How does a nanobody grip a surface that mixes oily side chains, charged groups and backbone hydrogen-bonding sites? It must cover the nonpolar patches while giving each polar group it buries a partner in place of water. The target here is MalK, the ATP-binding protein of bacterial maltose/maltodextrin transport.

Target sequence: MQMRTEIRSLHLRLKTTTVYVTHDQIEAMTMADRIVVMRDGHIAQAGAPLDLYDRPANTFVAGFIGSPAMNLIEGVGEGASVAAGGLRLPAMGASEGRKVIYGIRPEHLQLGASAEAPGLDAVVKVVEPTGSETHLVTEAGGREVVAVSRERVAVRPGDRVRLQADPVRAHLFDAGTGERIN

Starting nanobody: QVQLQESGGGLVQAGGSLRLSCTTSGFLSRNSAISWFRQAPGEEREFVGEIQIGSGLTRYADSVKGRFTISRDNAKNTFYLQMNSLKTEDTAVYYCARTYLELSGGIFTVKYDPWGQGTQVTVSS

Backbone model:
């Protein structure tokens, strides 16, 4: 929209983020070359916006950076997967018996067509089309799991679906400290 | 225009239990959290625990781990702080707050805004 473009142009000319304080992370992430996330007087993580998005250092950064927020699921490692409430979540480096928090970004979950691939059986609760994306709020293993599809999907609330995650895209955090372990 | 209101405080004997409520109105982004704090007279406000809105992941201060549990009732937009095995040192005004990240000068800082008005918990020996 013309007004939004003019506001963005003014912000860039002033070269300061203090002129335009926003709760919307998307706008904030596009305006900085490096960002620091501070929590209780300590640096939770510092780096380029994409580094915070792609490799959050802890569950705090993972849960607050990104739109929608990362799915974070408590579980126990089984080597190549995390066991969580009847779910088997594919991941690399999930040491046997370790209490972990499994993370997967909504856009890294795909609607699967094969029952043979590793994945999550889920029930669709809400379908939120946004024009360019569809946000699926689902329930899997008694917990909410959000997925994002860039394609139109013919699913409705109540439908059973299979969600697939590449284990390379999985994030692992220590359950006690919340710090990244993979 | 998020608003928060605590309730459920009162007098309880040591070893007892109490459940606090934080009733919310307005929109809570999935990239935010509800955090519980407490403040005893003459002391600074102390973190108790929090629940992330998007993931439901919880964390707790060491002083309350194993005794306090945070949960959510989605149907009522209400968050609970279940306090078990209460000790006299748990006596304080308890507050809930919305927790989010605010950017200023290339730094994301955790902000707590708004706060509820607080509810008094008194644990007698």
């Amino acid at each position: 929209m013309q007004m939004r473009t003019e506001i963005r142009s003014l912000h860039l000319r002033l070269k300061t983020t203090t002129v335009y304080v926003t709760h919307d992370q998307i706008e904030a992430m596009t305006m900085a070359d490096r960002i620091v996330v501070m929590r209780d007087g300590h640096i939770a993580q510092a780096g380029a916006p994409l580094d915070l998005y792609d490799r959050p250092a802890n569950t705090f950064v993972a849960g607050f950076i990104g739109s929608p927020a990362m799915n974070l699921i408590e579980g126990v490692g089984e080597g190549a997967s995390v066991a969580a409430g009847g779910l088997r979540l594919p991941a690399m480096g999930a040491s046997e018996g370790r209490k972990v928090i499994y993370g997967i970004r909504p856009e890294h979950l795909q609607l699967g067509a094969s029952a043979e691939a590793p994945g999550l059986d889920a029930v669709v609760k809400v379908v939120e089309p946004t024009g360019s994306e569809t946000h699926l709020v689902t329930e899997a293993g008694g917990r909410e799991v959000v997925a994002v599809s860039r394609e139109r999907v013919a699913v409705r609330p109540g439908d059973r679906v299979r969600l697939q995650a590449d284990p390379v895209r999985a994030h692992l955090f220590d359950a006690g400290t919340g710090e990244r372990i993979n | 225009q998020v608003q928060l209101q605590e309730s459920g405080g009162g007098l309880v004997q040591a070893g007892g239990s109490l459940r606090l409520s934080c009733t919310t109105s307005g929109f809570l982004s999935r990239n935010s959290a509800i955090s519980w704090f407490r403040q005893a007279p003459g002391e600074e406000r102390e973190f108790v625990g929090e629940i992330q809105i998007g993931s439901g992941l919880t964390r707790y201060a060491d002083s309350v781990k194993g005794r306090f549990t945070i949960s959510r009732d989605n149907a009522k937009n209400t968050f609970y702080l279940q306090m078990n095995s209460l000790k006299t040192e748990d006596t304080a005004v308890y507050y809930c707050a919305r927790t989010y990240l605010e950017l200023s000068g290339g730094i994301f800082t955790v902000k707590y805004d708004p706060w509820g008005q607080g509810t008094q918990v008194t644990v007698s020996s």

Every complex here is modelled, so structures and binding outcomes alike are predictions rather than measurements. Numbering is sequential along each chain, following no antibody scheme. All substitutions are in the binder, and each mutant derives from the template, the best design so far.

## Positions 52, 59 and 112

What follows from Q to L at position 52, R to Y at 59 and Y to S at 112?

Result: The modelled interaction gets much weaker, and no reliable pose emerges. Leucine cannot reproduce Q52's side-chain hydrogen bond to the target's T59 backbone, and serine may be too short to reach target D40 as Y112 does. Such losses could outweigh any relief from removing R59's positive charge beside target R39.

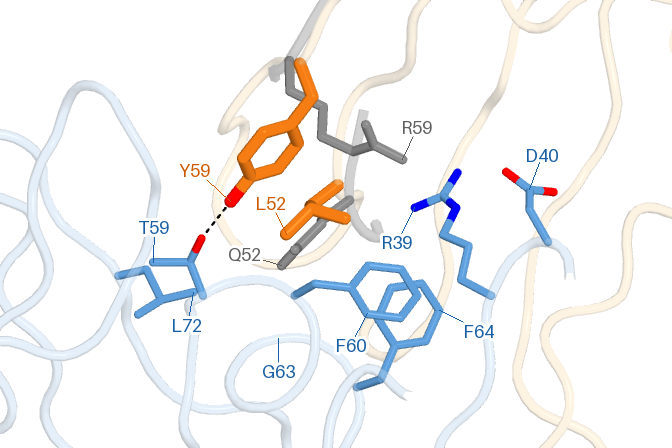
Q to L at 52 and R to Y at 59 near target R39, T59 and F64, with old side chains gray, new ones orange and target residues blue. Throughout, dashed lines are the polar contacts of just the one model drawn; the text goes by what most predictions agree on, which may be fewer bonds.

## Positions 33, 100 and 110

How about A to K at position 33, Y to I at 100 and V to T at 110?

Result: This mutant scores far below the template and cannot be placed with confidence. A33 and Y100 only graze target F64, while V110 rests against target R39 and F60. Bringing a charge and a hydroxyl toward these aromatic rings is plausibly costly.

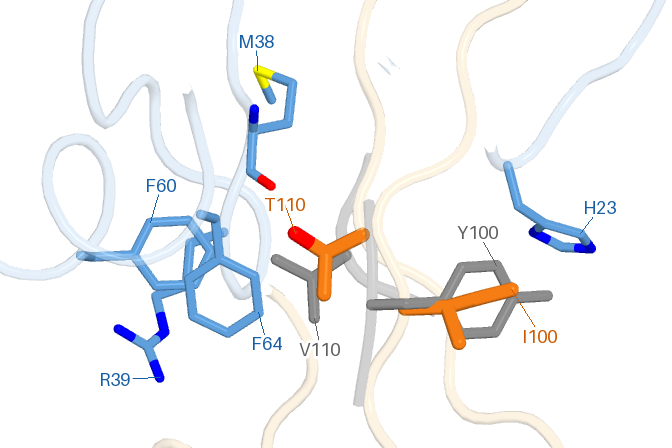
V to T at 110 and Y to I at 100, overlaid on the template's pose near target R39, F60 and F64.

## Position 112

What does Y to E at position 112 do alone?

Result: It is predicted to weaken binding. The hydrogen bond to target D40 disappears, and glutamate finds no lasting partner, perhaps because the two acids repel. Binder I107 also loses contact with target M38.

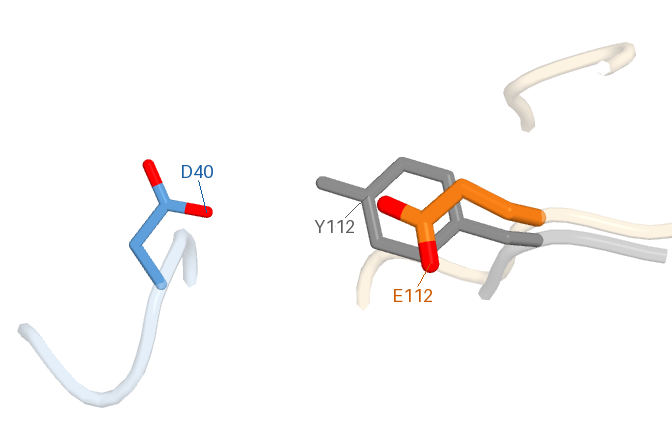
Y to E at 112 beside target D40.

## Positions 55, 101 and 104

Where do S to G at position 55, L to F at 101 and S to I at 104 lead?

Result: They are predicted to be severely damaging, leaving the pose uncertain. L101 nestles among target V37, F60, F64 and I65, where a rigid ring may not fit. Glycine also removes the side chain that meets target L72, whereas S104 has no stable contact to lose.

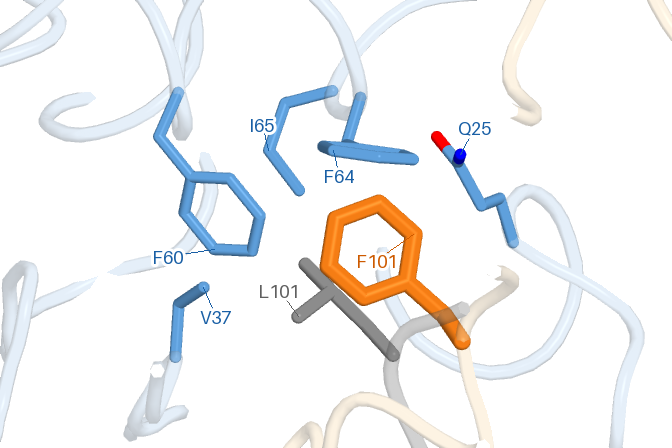
L to F at 101 among target V37, F60, F64 and I65.

## Positions 31, 33 and 99

What happens with N to V at position 31, A to F at 33 and T to W at 99?

Result: We expect a far weaker binder, with no dependable pose. Valine lacks the amide through which N31 bonds to the backbone of target F64 and G66. A33 and T99 both skim target F64, so two large rings may crowd it.

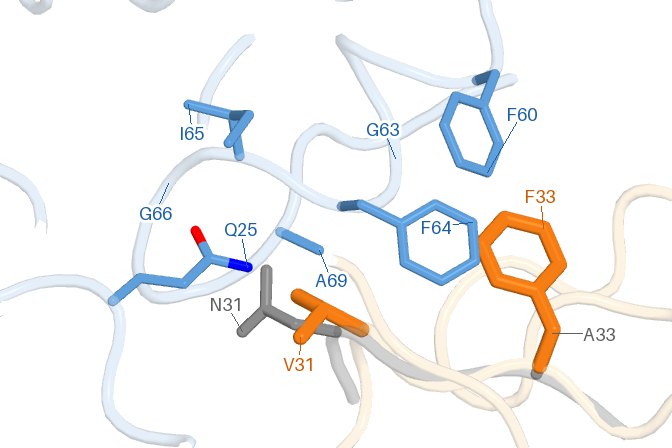
N to V at 31 and A to F at 33, overlaid on the template's pose near target F64 and G66.

## Position 106

What difference does one methyl group make, in G to A at position 106?

Result: It is predicted to be advantageous, and this mutant becomes the template. The backbone hydrogen bond with target V36 persists. Elsewhere, binder L103 gains contact with target Y20, and binder R59 stops leaning on target R39. The contacts offer no clear explanation, though alanine may steady the CDR3 loop.

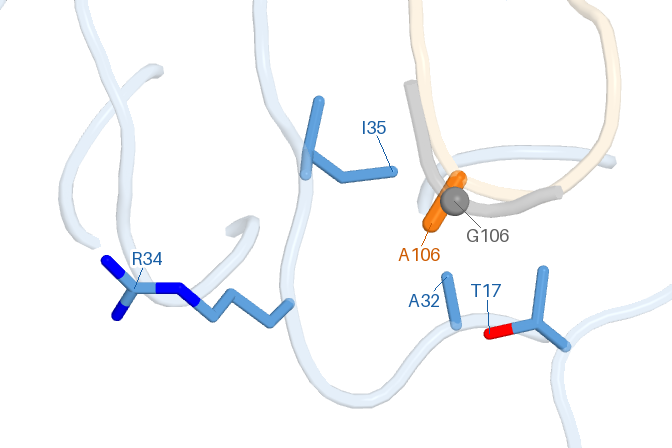
G to A at 106 near target A32, R34 and I35.

## Positions 54, 57 and 100

How do G to N at position 54, L to I at 57 and Y to R at 100 fare?

Result: The modelled interaction gets weaker. N54 gains contact with target A69 and bonds to the M70 backbone, but position 57 loses target T59 and position 100 loses target H23. Binder V110's backbone bond with target M38 also goes. Apparently the gains, including a salt bridge from binder R59 to target D40, do not compensate.

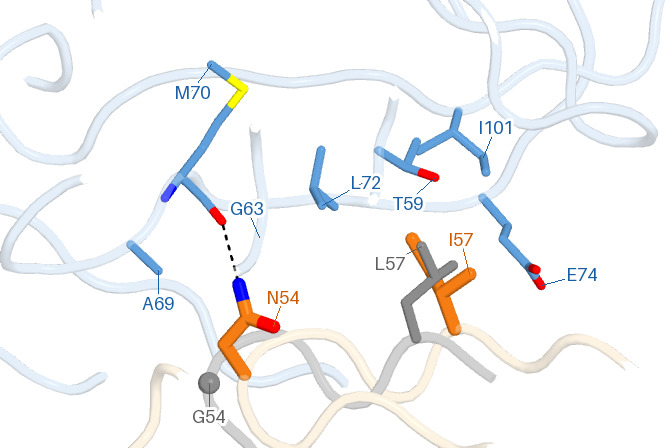
L to I at 57 and G to N at 54 near target T59, A69, M70 and L72.

## Positions 55, 57 and 110

What would you expect from S to G at position 55, L to D at 57 and V to I at 110?

Result: Predicted binding weakens sharply, and no trustworthy pose remains. L57 lies against target T59, L72, E74 and I101, so aspartate would bring a negative charge beside nonpolar groups and another acid. That is a plausible cause, though the other substitutions may contribute.

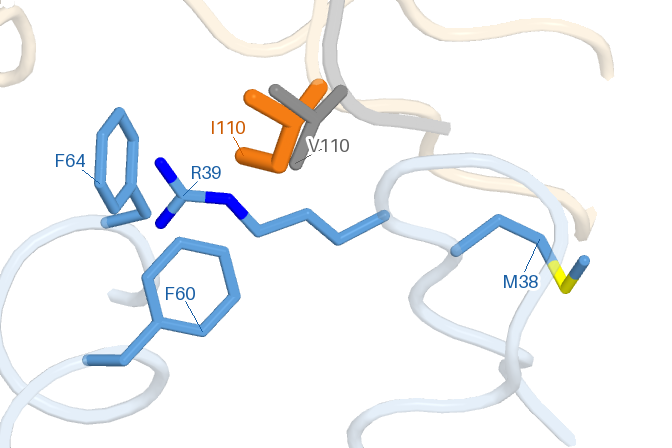
V to I at 110 near target M38, R39 and F60.

## Positions 54, 103 and 109

What if G to N at position 54 accompanies L to F at 103 and T to S at 109?

Result: The mutant scores above the template and replaces it. Where L103 touches target Y20 and A28, F103 spreads across target T22, H23, D24, Q25 and A28, adding a backbone bond with T22. A flat ring may cover this stretch better. N54 again engages target A69 and M70, so credit cannot be assigned; position 109 stays peripheral.

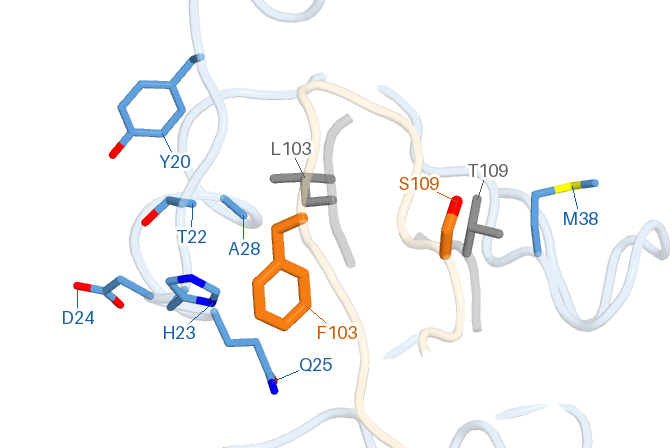
L to F at 103 and T to S at 109 near target T22, H23, Q25 and M38.

## Positions 104, 105 and 108

How does the interface respond to S to G at position 104, G to R at 105 and F to Y at 108?

Result: The combination is predicted to be damaging. The backbone bond with target Y20 moves from position 105 to 104, and R105 meets target V19. Y108 keeps its backbone bonds but loses target M29, perhaps because a hydroxyl suits this nonpolar setting poorly. Binder F103 also loses target H23 and D24.

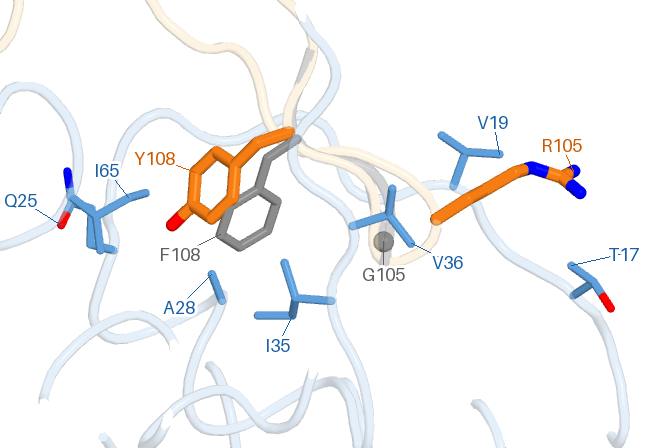
F to Y at 108 and G to R at 105 near target V19, A28, I35 and I65.

## Positions 32, 54 and 100

What comes of S to G at position 32, N to T at 54 and Y to R at 100?

Result: The modelled interaction gets stronger, and all three enter the template. G32 forms a backbone bond with target G63, possibly helped by glycine's flexibility. T54 bonds to the backbone of target A69 instead of M70 and reaches target V146; R100 remains marginal. Binder R30 switches its salt bridge from target E144 to E128 and engages target P68 and A69. These gains seem to outweigh lost hydrogen bonds to target F64 and M38.

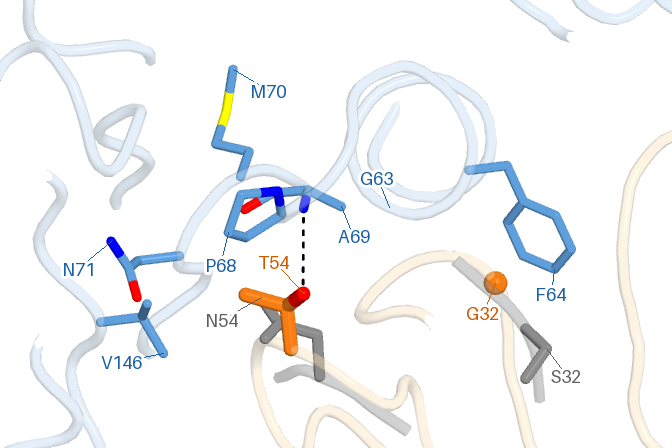
N to T at 54 and S to G at 32 near target G63, A69 and V146.

## Position 102

Does reversing a charge matter, with E to R at position 102?

Result: It is predicted to be tolerated, scoring about level with the template, which stays. E102 rests on target V21, and arginine merely brushes it. Neither forms a salt bridge with the target, which may explain the indifference.

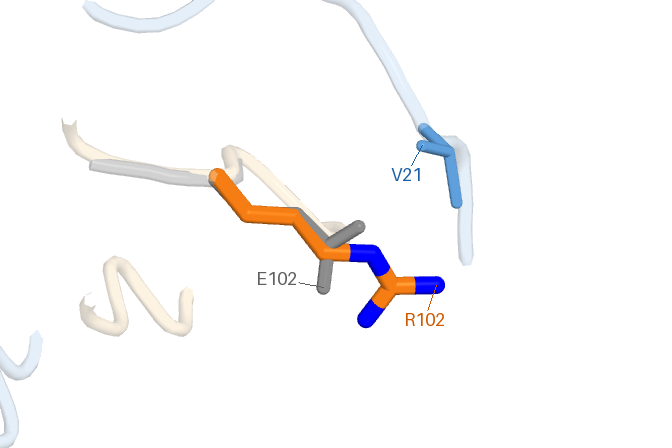
E to R at 102 beside target V21.

## Positions 103, 105 and 106

What about F to D at position 103, G to K at 105 and A to F at 106?

Result: This is expected to be a much weaker binder, and its pose shifts. D103 gives up the ring's contacts and sits near the like charge of target E27, while K105 loses the backbone bond with target Y20. F106 finds new contacts, including target M31 and A32, apparently without making up the loss.

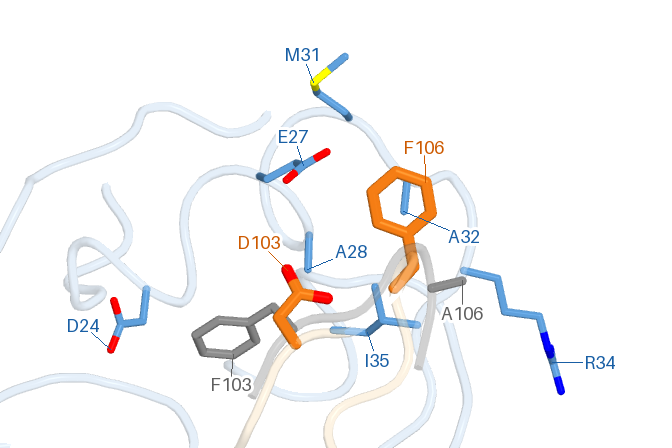
A to F at 106 and F to D at 103 near target E27, A28, M31 and A32.

## Positions 30, 100 and 109

Which way do R to K at position 30, R to Y at 100 and S to R at 109 take us?

Result: The mutant scores below the template. K30 keeps the charge but loses the target E128 salt bridge, P68 contact and A69 backbone bond, suggesting that arginine's reach and shape matter. Binder G32 and T54 lose hydrogen bonds too, although V110 and Y112 regain theirs. Positions 100 and 109 remain at the fringe.

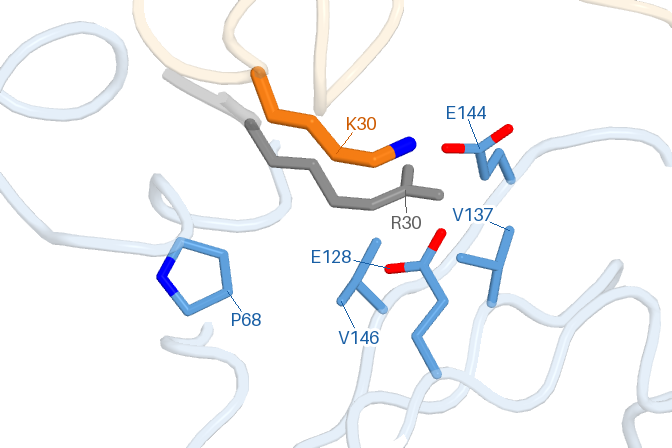
R to K at 30 near target P68, E128 and E144.

## Positions 31, 32 and 111

What is the effect of N to Y at position 31, G to L at 32 and K to Q at 111?

Result: They are predicted to weaken binding greatly. L32 touches target F64, but the bonds from positions 31 and 32 to target G66 and G63 vanish. Binder R30 and Q52 also lose polar contacts, suggesting that bulk displaces CDR1 and its neighbours. Position 111 has no lasting contact either way.

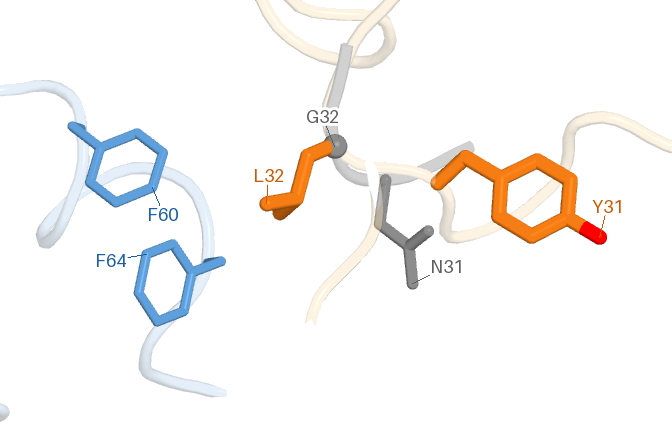
N to Y at 31 and G to L at 32 near target F60 and F64, with the template overlaid on the mutant's pose.

## Positions 32, 106 and 108

How do G to S at position 32, A to G at 106 and F to W at 108 compare with the template?

Result: They score far below it, without a credible pose. Two substitutions undo earlier adopted ones, and tryptophan may be too large for F108's place among target A28, M29, I35, V37 and I65. Their separate effects are unknown.

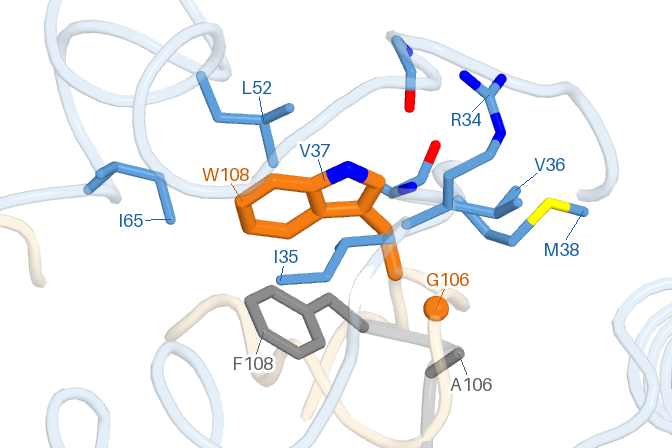
F to W at 108 and A to G at 106, overlaid on the template's pose near target I35, V36, V37 and I65.

## What does MalK want from a binder?

The best design is the template containing G32, T54, R100, F103, A106 and S109, and it is predicted to bind far more strongly than the starting nanobody.

Its sequence: QVQLQESGGGLVQAGGSLRLSCTTSGFLSRNGAISWFRQAPGEEREFVGEIQITSGLTRYADSVKGRFTISRDNAKNTFYLQMNSLKTEDTAVYYCARTRLEFSGAIFSVKYDPWGQGTQVTVSS

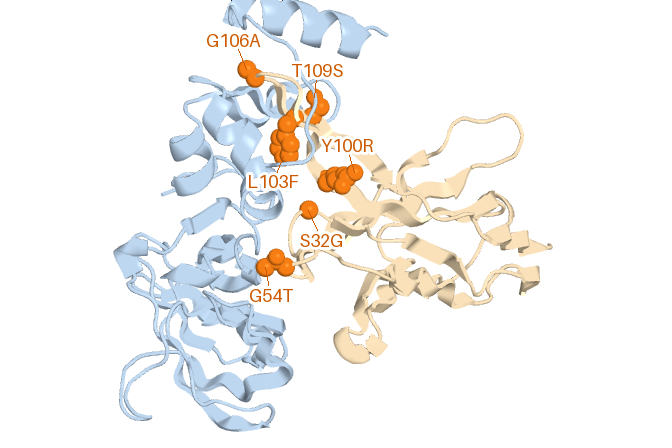
The final complex, with the target pale blue, the binder pale orange and side chains that differ from the start as orange spheres.

The predictions favor a CDR3 that pairs its backbone with target Y20, T22, V36 and M38 through binder G105, F103, A106 and F108. They favor phenylalanine at 103 and 108, small residues at 105 and 106, and aliphatic side chains at 57, 101 and 110. Since the other two substitutions tried with isoleucine at 57 each appear in improved mutants, leucine seems the better shape there.

Around target G63 to A69, the models favor arginine at 30, reaching to target E128, with asparagine at 31, glycine at 32 and threonine at 54 bonding to the target's backbone. Binder Q52 and E50 supply polar partners for target T59 and R39.

The predictions disfavor acids at 57, 103 and 112, and extra bulk at 31 to 33, 101 and 108. Most of this evidence comes from combined substitutions, so the preferences at individual positions remain largely inferences.